The target is a YadA family autotransporter adhesin from Pseudomonadota.

Target sequence, possibly a single domain: MLTLVLLQQLLVGKPLPIADTVKTGDTTIDTNGLTIVGGPSITKTGINAAGTKVTNVKAGTEDTDAVNFSQLKATEKNINNKINNIDSKVNKVDKRLRAGIAGATATAGLPQAYLPGKSMLATAGDTYRNEAAIAVGYSRISDNGKVIYKLTGNSNTRGDFGGSIGMGYQW

Starting minibinder: DDDDREERRRFFERAQLRALEGMDAVLAKFDELEEAFEDEDGDDLSEHLEEGKEEFEAAQERFRRRLQ

Backbone model:
């Protein structure tokens, strides 16, 4: 008898305030969401993990998915690999450019024919920042001394080649 | 002593190879220039260039033979 009356009072006389608010200790559920004093929250403004981990996150696949830590680690590894490849390419380009400069400088050092009707075969070498090149030049002056042409070629320590054509008219 | 001689020999051999490669690059420039003057028949400059190329090729061949 008494037990049944107490149960009736709980079911009828006290509508559960759960329509508006439910509280248990530090946890509150209300119309704004779920909050835990000193802990995480889920509210109209979003989810606050309060410095705790969110674990068991499945790998994201859509643009608005969360990503997990394993996806970040994979991305970091891929980026590091690309950085290493770029570093290797920069070093290779640097050495090839240094060798090219050695070739151009060697070419600039080539003498040329200076007597009418004569030809000159010339060679020059240069070194530039641990790279080197050898240039060869052929030049020829016309019999009347007015026209000269010069053709050059070079080979460098990186296995690259260069060349040039020059012509002159003097009077 | 023996290592120094071998190092100098290798250096000289590599320099000779680069000189040969430089000569081949000069021949490539002759070919480019011949292409540029292809339509200039009977011209004194065109004939002068042909003579220069032949002279250069002869010098190149003599150099190659010395290295063999």
């Amino acid at each position: 008898m008494l037990t049944l009356v107490l149960l009736q009072q709980l079911l009828v006389g006290k509508p559960l305030p759960i329509a508006d608010t439910v509280k248990t200790g530090d946890t509150t559920i209300d119309t704004n969401g779920l909050t835990i004093v000193g802990g995480p929250s889920i509210t109209k403004t979003g989810i606050n993990a309060a410095g705790t981990k969110v674990t068991n996150v499945k790998a994201g696949t859509e643009d608005t998915d969360a990503v997990n830590f394993s996806q970040l680690k994979a991305t970091e590894k891929n980026i590091n690999n690309k950085i290493n490849n770029i570093d290797s390419k920069v070093n290779k380009v640097d050495k090839r450019l240094r060798a090219g400069i050695a070739g151009a400088t060697a070419t600039a050092g080539l003498p040329q024919a200076y007597l009418p009707g004569k030809s000159m075969l010339a060679t020059a070498g240069d070194t530039y920042r641990n790279e080197a090149a050898i240039a060869v030049g052929y030049s020829r002056i016309s019999d009347n001394g007015k026209v000269i042409y010069k053709l050059t070629g070079n080979s460098n320590t990186r296995g690259d080649f260069g060349g040039s054509i020059g012509m002159g008219y003097q009077w | 002593d023996d290592d120094d001689r071998e190092e100098r020999r290798r250096f000289f051999e590599r320099a000779q190879l680069r000189a040969l490669e430089g000569m081949d690059a000069v021949l490539a420039k002759f070919d480019e220039l011949e292409e540029a003057f292809e339509d200039e028949d009977g011209d004194d400059l065109s004939e002068h260039l042909e003579e220069g190329k032949e002279e250069f090729e002869a010098a190149q061949e003599r150099f190659r033979r010395r290295l063999q």

Every structure and binding change described here is a computed prediction rather than a measurement.

## Mutant 1: V26W and G52F

With V26W and G52F in the binder, predicted affinity falls sharply. V26, on helix 1, originally rests against target V136, L151 and T152, while G52, on helix 2, grazes target Y138, R140 and Y149. The mutant cannot be placed reliably. Large aromatic rings may not fit where the helices lie close to the target's strands, but either change could be responsible.

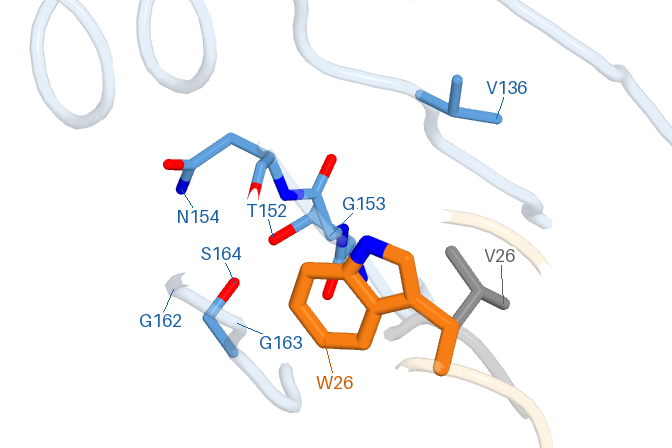
V26W laid onto the earlier pose near target V136, T152 and G153, with the old side chain gray, the new one orange and target residues blue. Here and below, any dashes link polar atoms that lie close in one sampled model; the text counts only contacts that most of the models share.

## Mutant 2: E51A and E55N

Combining E51A and E55N ranks far lower than the start. Both helix 2 glutamates form salt bridges with target R140, and E55 also hydrogen-bonds to target S119 and Y138. Removing both negative charges plausibly leaves R140 without a partner, though there is no dependable structure to confirm it.

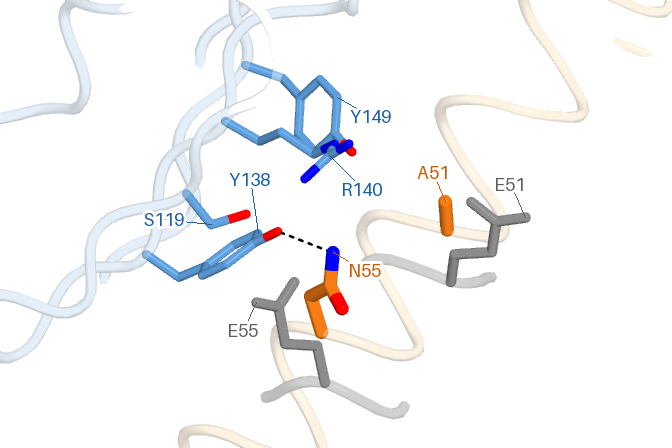
E51A and E55N beside target S119, Y138, R140 and Y149.

## Mutant 3: A19T and L33V

The pair A19T and L33V is strongly disfavored by the calculation. On helix 1, A19 only brushes target I134 and V136, whereas L33 lies against target I165 and M167. Valine has less reach than leucine, and both new residues are beta-branched, which suits helices poorly. Either effect could matter, as the mutant's placement is uncertain.

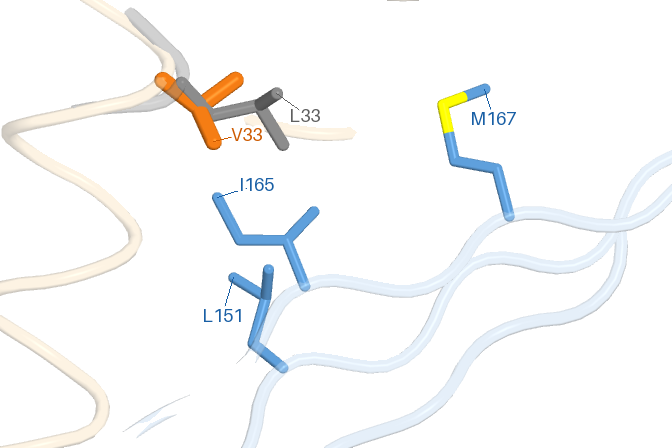
L33V with target L151, I165 and M167.

## Mutant 4: L49V and G52L

Making L49V and G52L on helix 2 is predicted to weaken binding greatly. Binder L49 normally leans on target Y149, and no trustworthy pose emerges for the mutant. As in mutant 1, a bulky residue replaces G52, so crowding is a reasonable suspicion, but shortening L49 could also contribute.

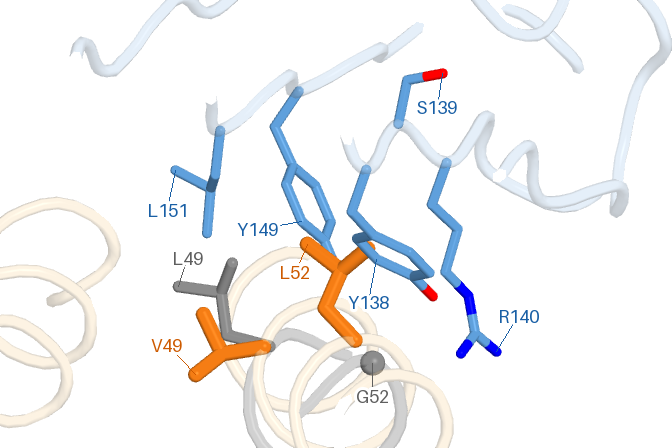
L49V and G52L laid onto the earlier pose near target Y138, R140 and Y149.

## Mutant 5: A15I and F37H

With A15I and F37H the design ranks lower, leaving the start as the best design so far. On helix 1, A15 sits at the fringe of target I134, and F37 meets target M167. Histidine is more polar than phenylalanine and may be a poorer partner for methionine, although the new contacts are too uncertain to tell.

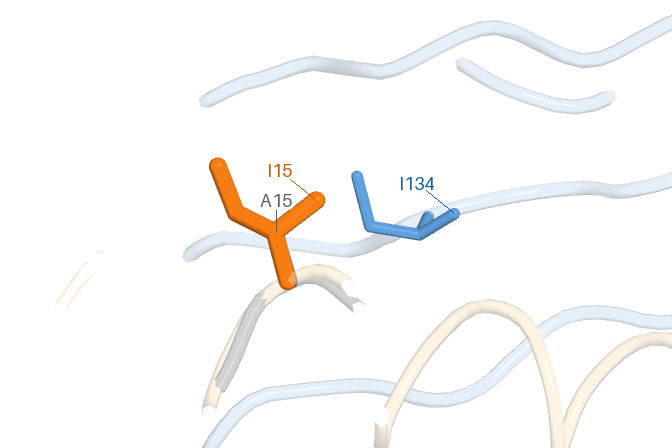
A15I next to target I134.

## Mutant 6: A25M

A25M alone makes the modelled interaction much stronger and is carried forward. Alanine at this helix 1 position reaches only target G153, while methionine keeps that contact and extends to target F161. Since glycine has no side chain, it probably leaves a hollow that a long, flexible, nonpolar residue can fill while lying against the neighboring aromatic ring.

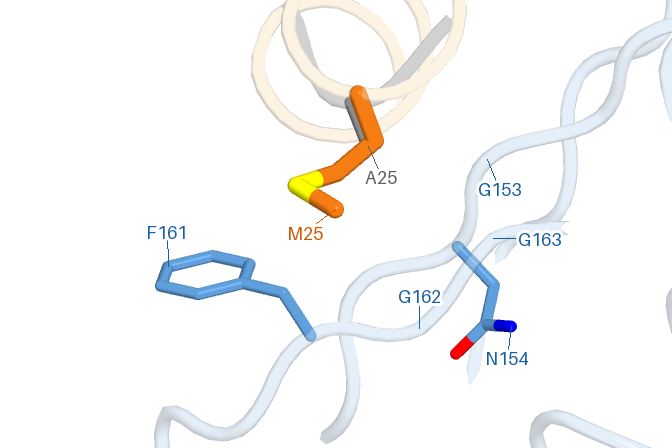
A25M among target G153, N154, F161, G162 and G163.

## Mutant 7: A15V and M25T

Predicted affinity falls when A15V and M25T are made in the A25M design. Binder T25 still touches target G153 but loses F161. Binder V15 now engages target I134, and binder H48 settles against target R140 and Y149, yet these gains do not compensate. That fits the idea that reaching F161 matters, though A15V may share the blame.

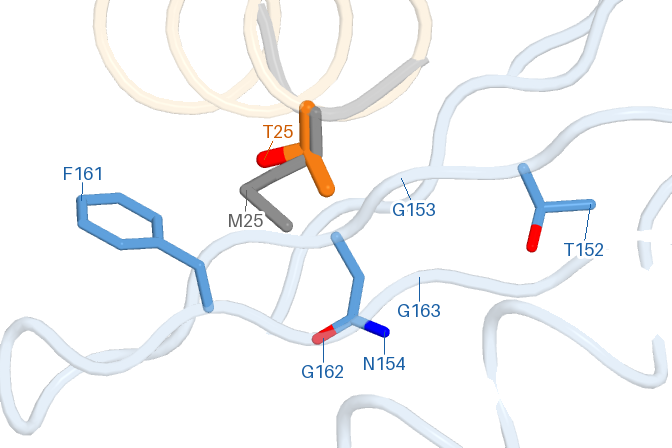
M25T near target T152, G153 and F161.

## Mutant 8: R18M and H48L

R18M together with H48L ranks higher, so both join A25M in the best design so far. On helix 1, R18 contacts target I134, S155 and T157, whereas M18 contacts A133, I134, S155 and N156. On helix 2, L48 retains the backbone hydrogen bond to target Y149 and nestles against target R140, S142 and Y149.

Neither old side chain has a salt bridge or hydrogen bond to the target to give up in this background, so nonpolar replacements may simply fit better. Their separate contributions are unknown.

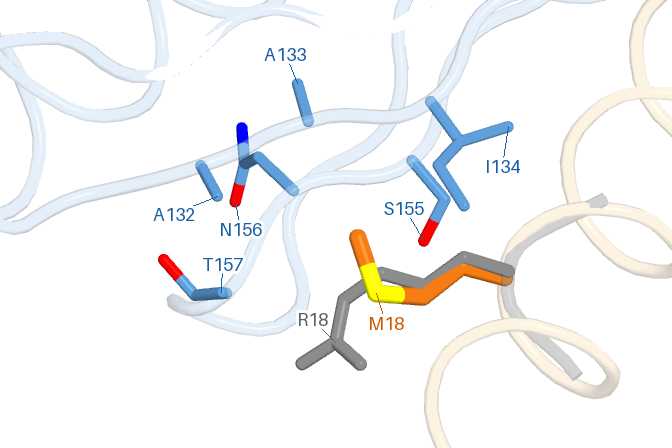
R18M with target A133, I134, S155, N156 and T157.

## Mutant 9: G22A and L49I

The calculation favors G22A with L49I, and both changes are kept. G22, on helix 1, only skims the target, but alanine's methyl group makes firm contact with target V136 and N154. Binder I49 meets target Y149 as leucine does, while binder E21 loses its packing against target S155 but keeps the hydrogen bond. Filling a small gap and steadying the helix makes alanine the likelier contributor, though it is not tested alone.

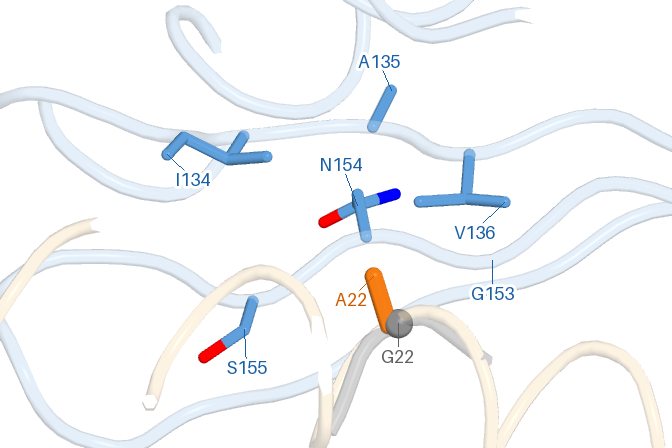
G22A facing target V136, G153, N154 and S155.

## Mutant 10: E21N and E51D

E21N plus E51D leaves predicted affinity about the same, and neither is adopted. Binder E21 hydrogen-bonds to target S155 and lies against F161, whereas N21 scarcely reaches S155. The shorter D51 loses the salt bridge to target R140, and binder M25 slips off target G153. These interactions appear dispensable, perhaps because binder E55 still pairs with R140.

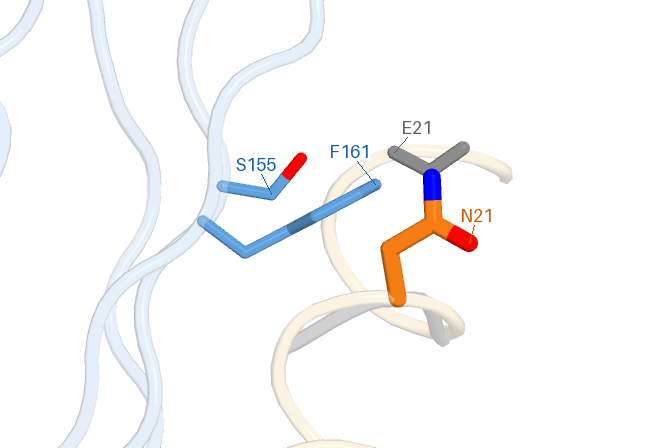
E21N beside target S155 and F161.

## Mutant 11: K29M and E55A

The modelled interaction gets weaker with K29M and E55A. On helix 1, M29 covers the same target residues as lysine: L151, G163, S164 and I165. Binder A55, however, gives up the hydrogen bonds to target S119 and Y138 and the salt bridge to R140. Binder E21 also loses touch with target F161. Loss of the polar network around E55 is the most plausible cause, consistent with mutant 2.

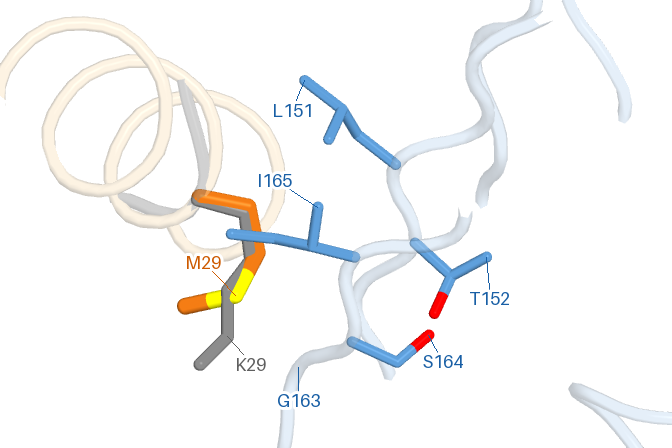
K29M against target L151, G163, S164 and I165.

## Mutant 12: L33M

On its own, L33M ranks about level with the best design so far and is not kept. In this background, leucine and methionine both contact target Y149, L151 and I165. The patch seems to accept either nonpolar side chain, and methionine finds no additional partner here.

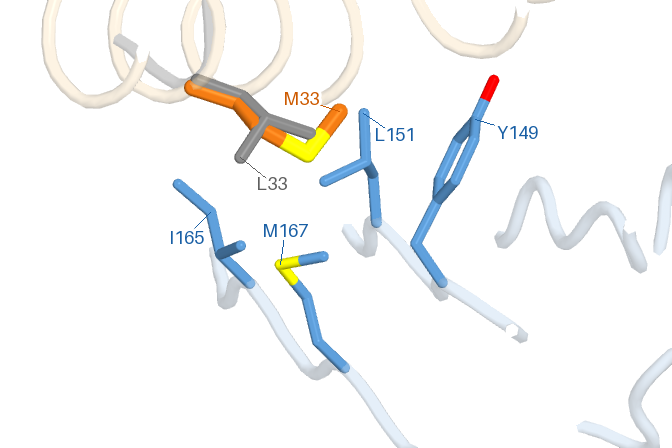
L33M among target Y149, L151, I165 and M167.

## Mutant 13: A15Y and F30M

Introducing A15Y and F30M is predicted to weaken binding. Binder Y15 gains contact with target I134. F30, on helix 1, sits among target Y138, Y149 and L151, and methionine loses Y149. A broad ring may span those tyrosines better than a narrow chain, although a cost from enlarging A15 cannot be excluded.

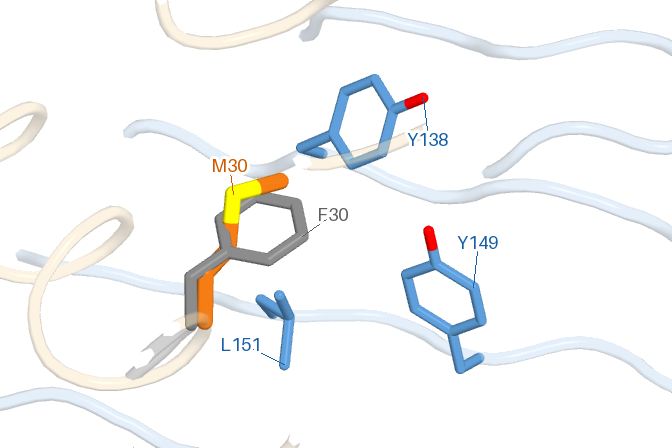
F30M with target Y138, Y149 and L151.

## Mutant 14: E21N and R62Q

The calculation is essentially indifferent to E21N with R62Q, so neither is retained. Binder N21 again trades the target S155 hydrogen bond and F161 contact for a faint touch on S155. Position 62, on helix 2, has no consistent target contact as either residue, which probably explains its tolerance.

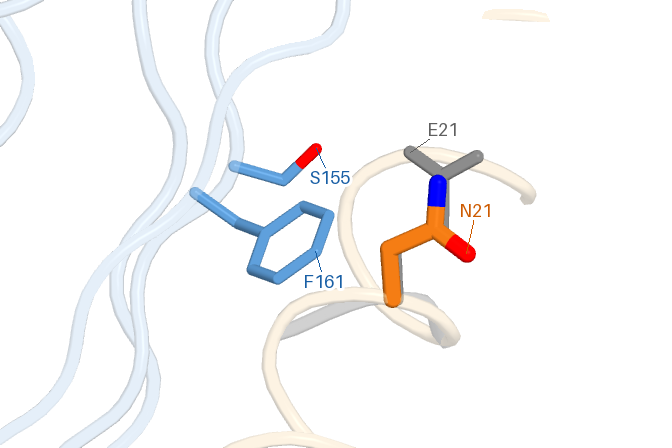
E21N near target S155 and F161.

## Mutant 15: E51I and F56M

With E51I and F56M, predicted affinity falls steeply. Binder I51 cannot form the salt bridge to target R140, and M56, also on helix 2, keeps target L121 but loses Y138. Since mutant 10 tolerates losing that bridge, suspicion falls on the missing aromatic ring. However, aspartate preserves a negative charge near R140 and isoleucine does not, so both changes may count.

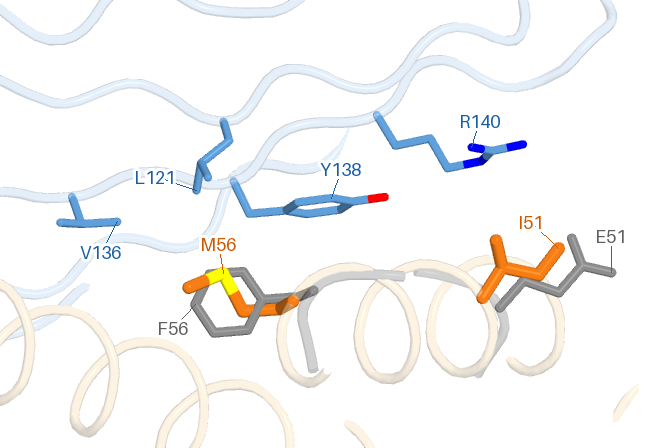
E51I and F56M with target L121, V136, Y138 and R140.

## Mutant 16: A19T and E21N

A19T paired with E21N leaves the modelled interaction roughly unchanged, and neither is carried forward. Like alanine, binder T19 only grazes target I134 and V136. Binder N21 loses the hydrogen bond to target S155 but this time stays against F161. Tolerance of A19T points toward L33V as the problem in mutant 3, though the backgrounds differ.

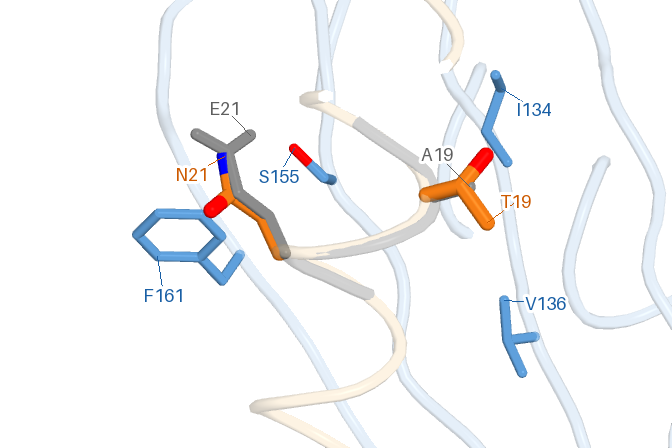
A19T and E21N near target I134, V136, S155 and F161.

## What this target wants from a binder

The best design overall carries R18M, G22A, A25M, H48L and L49I, and it ranks far higher than the start.

Final sequence: DDDDREERRRFFERAQLMALEAMDMVLAKFDELEEAFEDEDGDDLSELIEEGKEEFEAAQERFRRRLQ

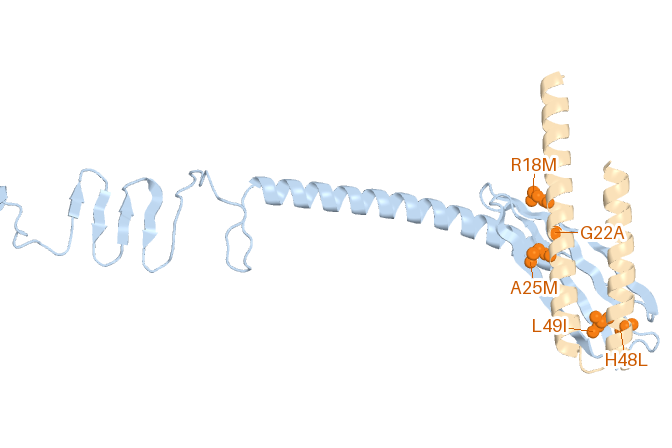
The whole final complex, with the target pale blue, the binder pale orange and side chains that differ from the start as orange spheres.

The predictions favor two helices laying a mostly nonpolar face across the target's strands. The clearest preference is for a long hydrophobic side chain at binder position 25, reaching over target G153 to F161. Methionine at 18 with leucine at 48 is favored as a pair, as is alanine at 22 with isoleucine at 49. Binder M23, V26, K29, F37 and L45 extend the contact surface, and position 33 accepts leucine or methionine.

Paired changes also suggest keeping aromatic rings at binder positions 30 and 56, against target Y138, and glutamate at 55 for target S119, Y138 and R140. Binder positions 21 and 62 look more forgiving, and 51 tolerates aspartate.

The calculation disfavors designs that add bulk at binder positions 15, 26 or 52, shorten 25 or 33, replace the interface phenylalanines, or remove the negative charge at 51 or 55. Each of those warnings comes from double mutants, so the responsibility of any single change remains an inference.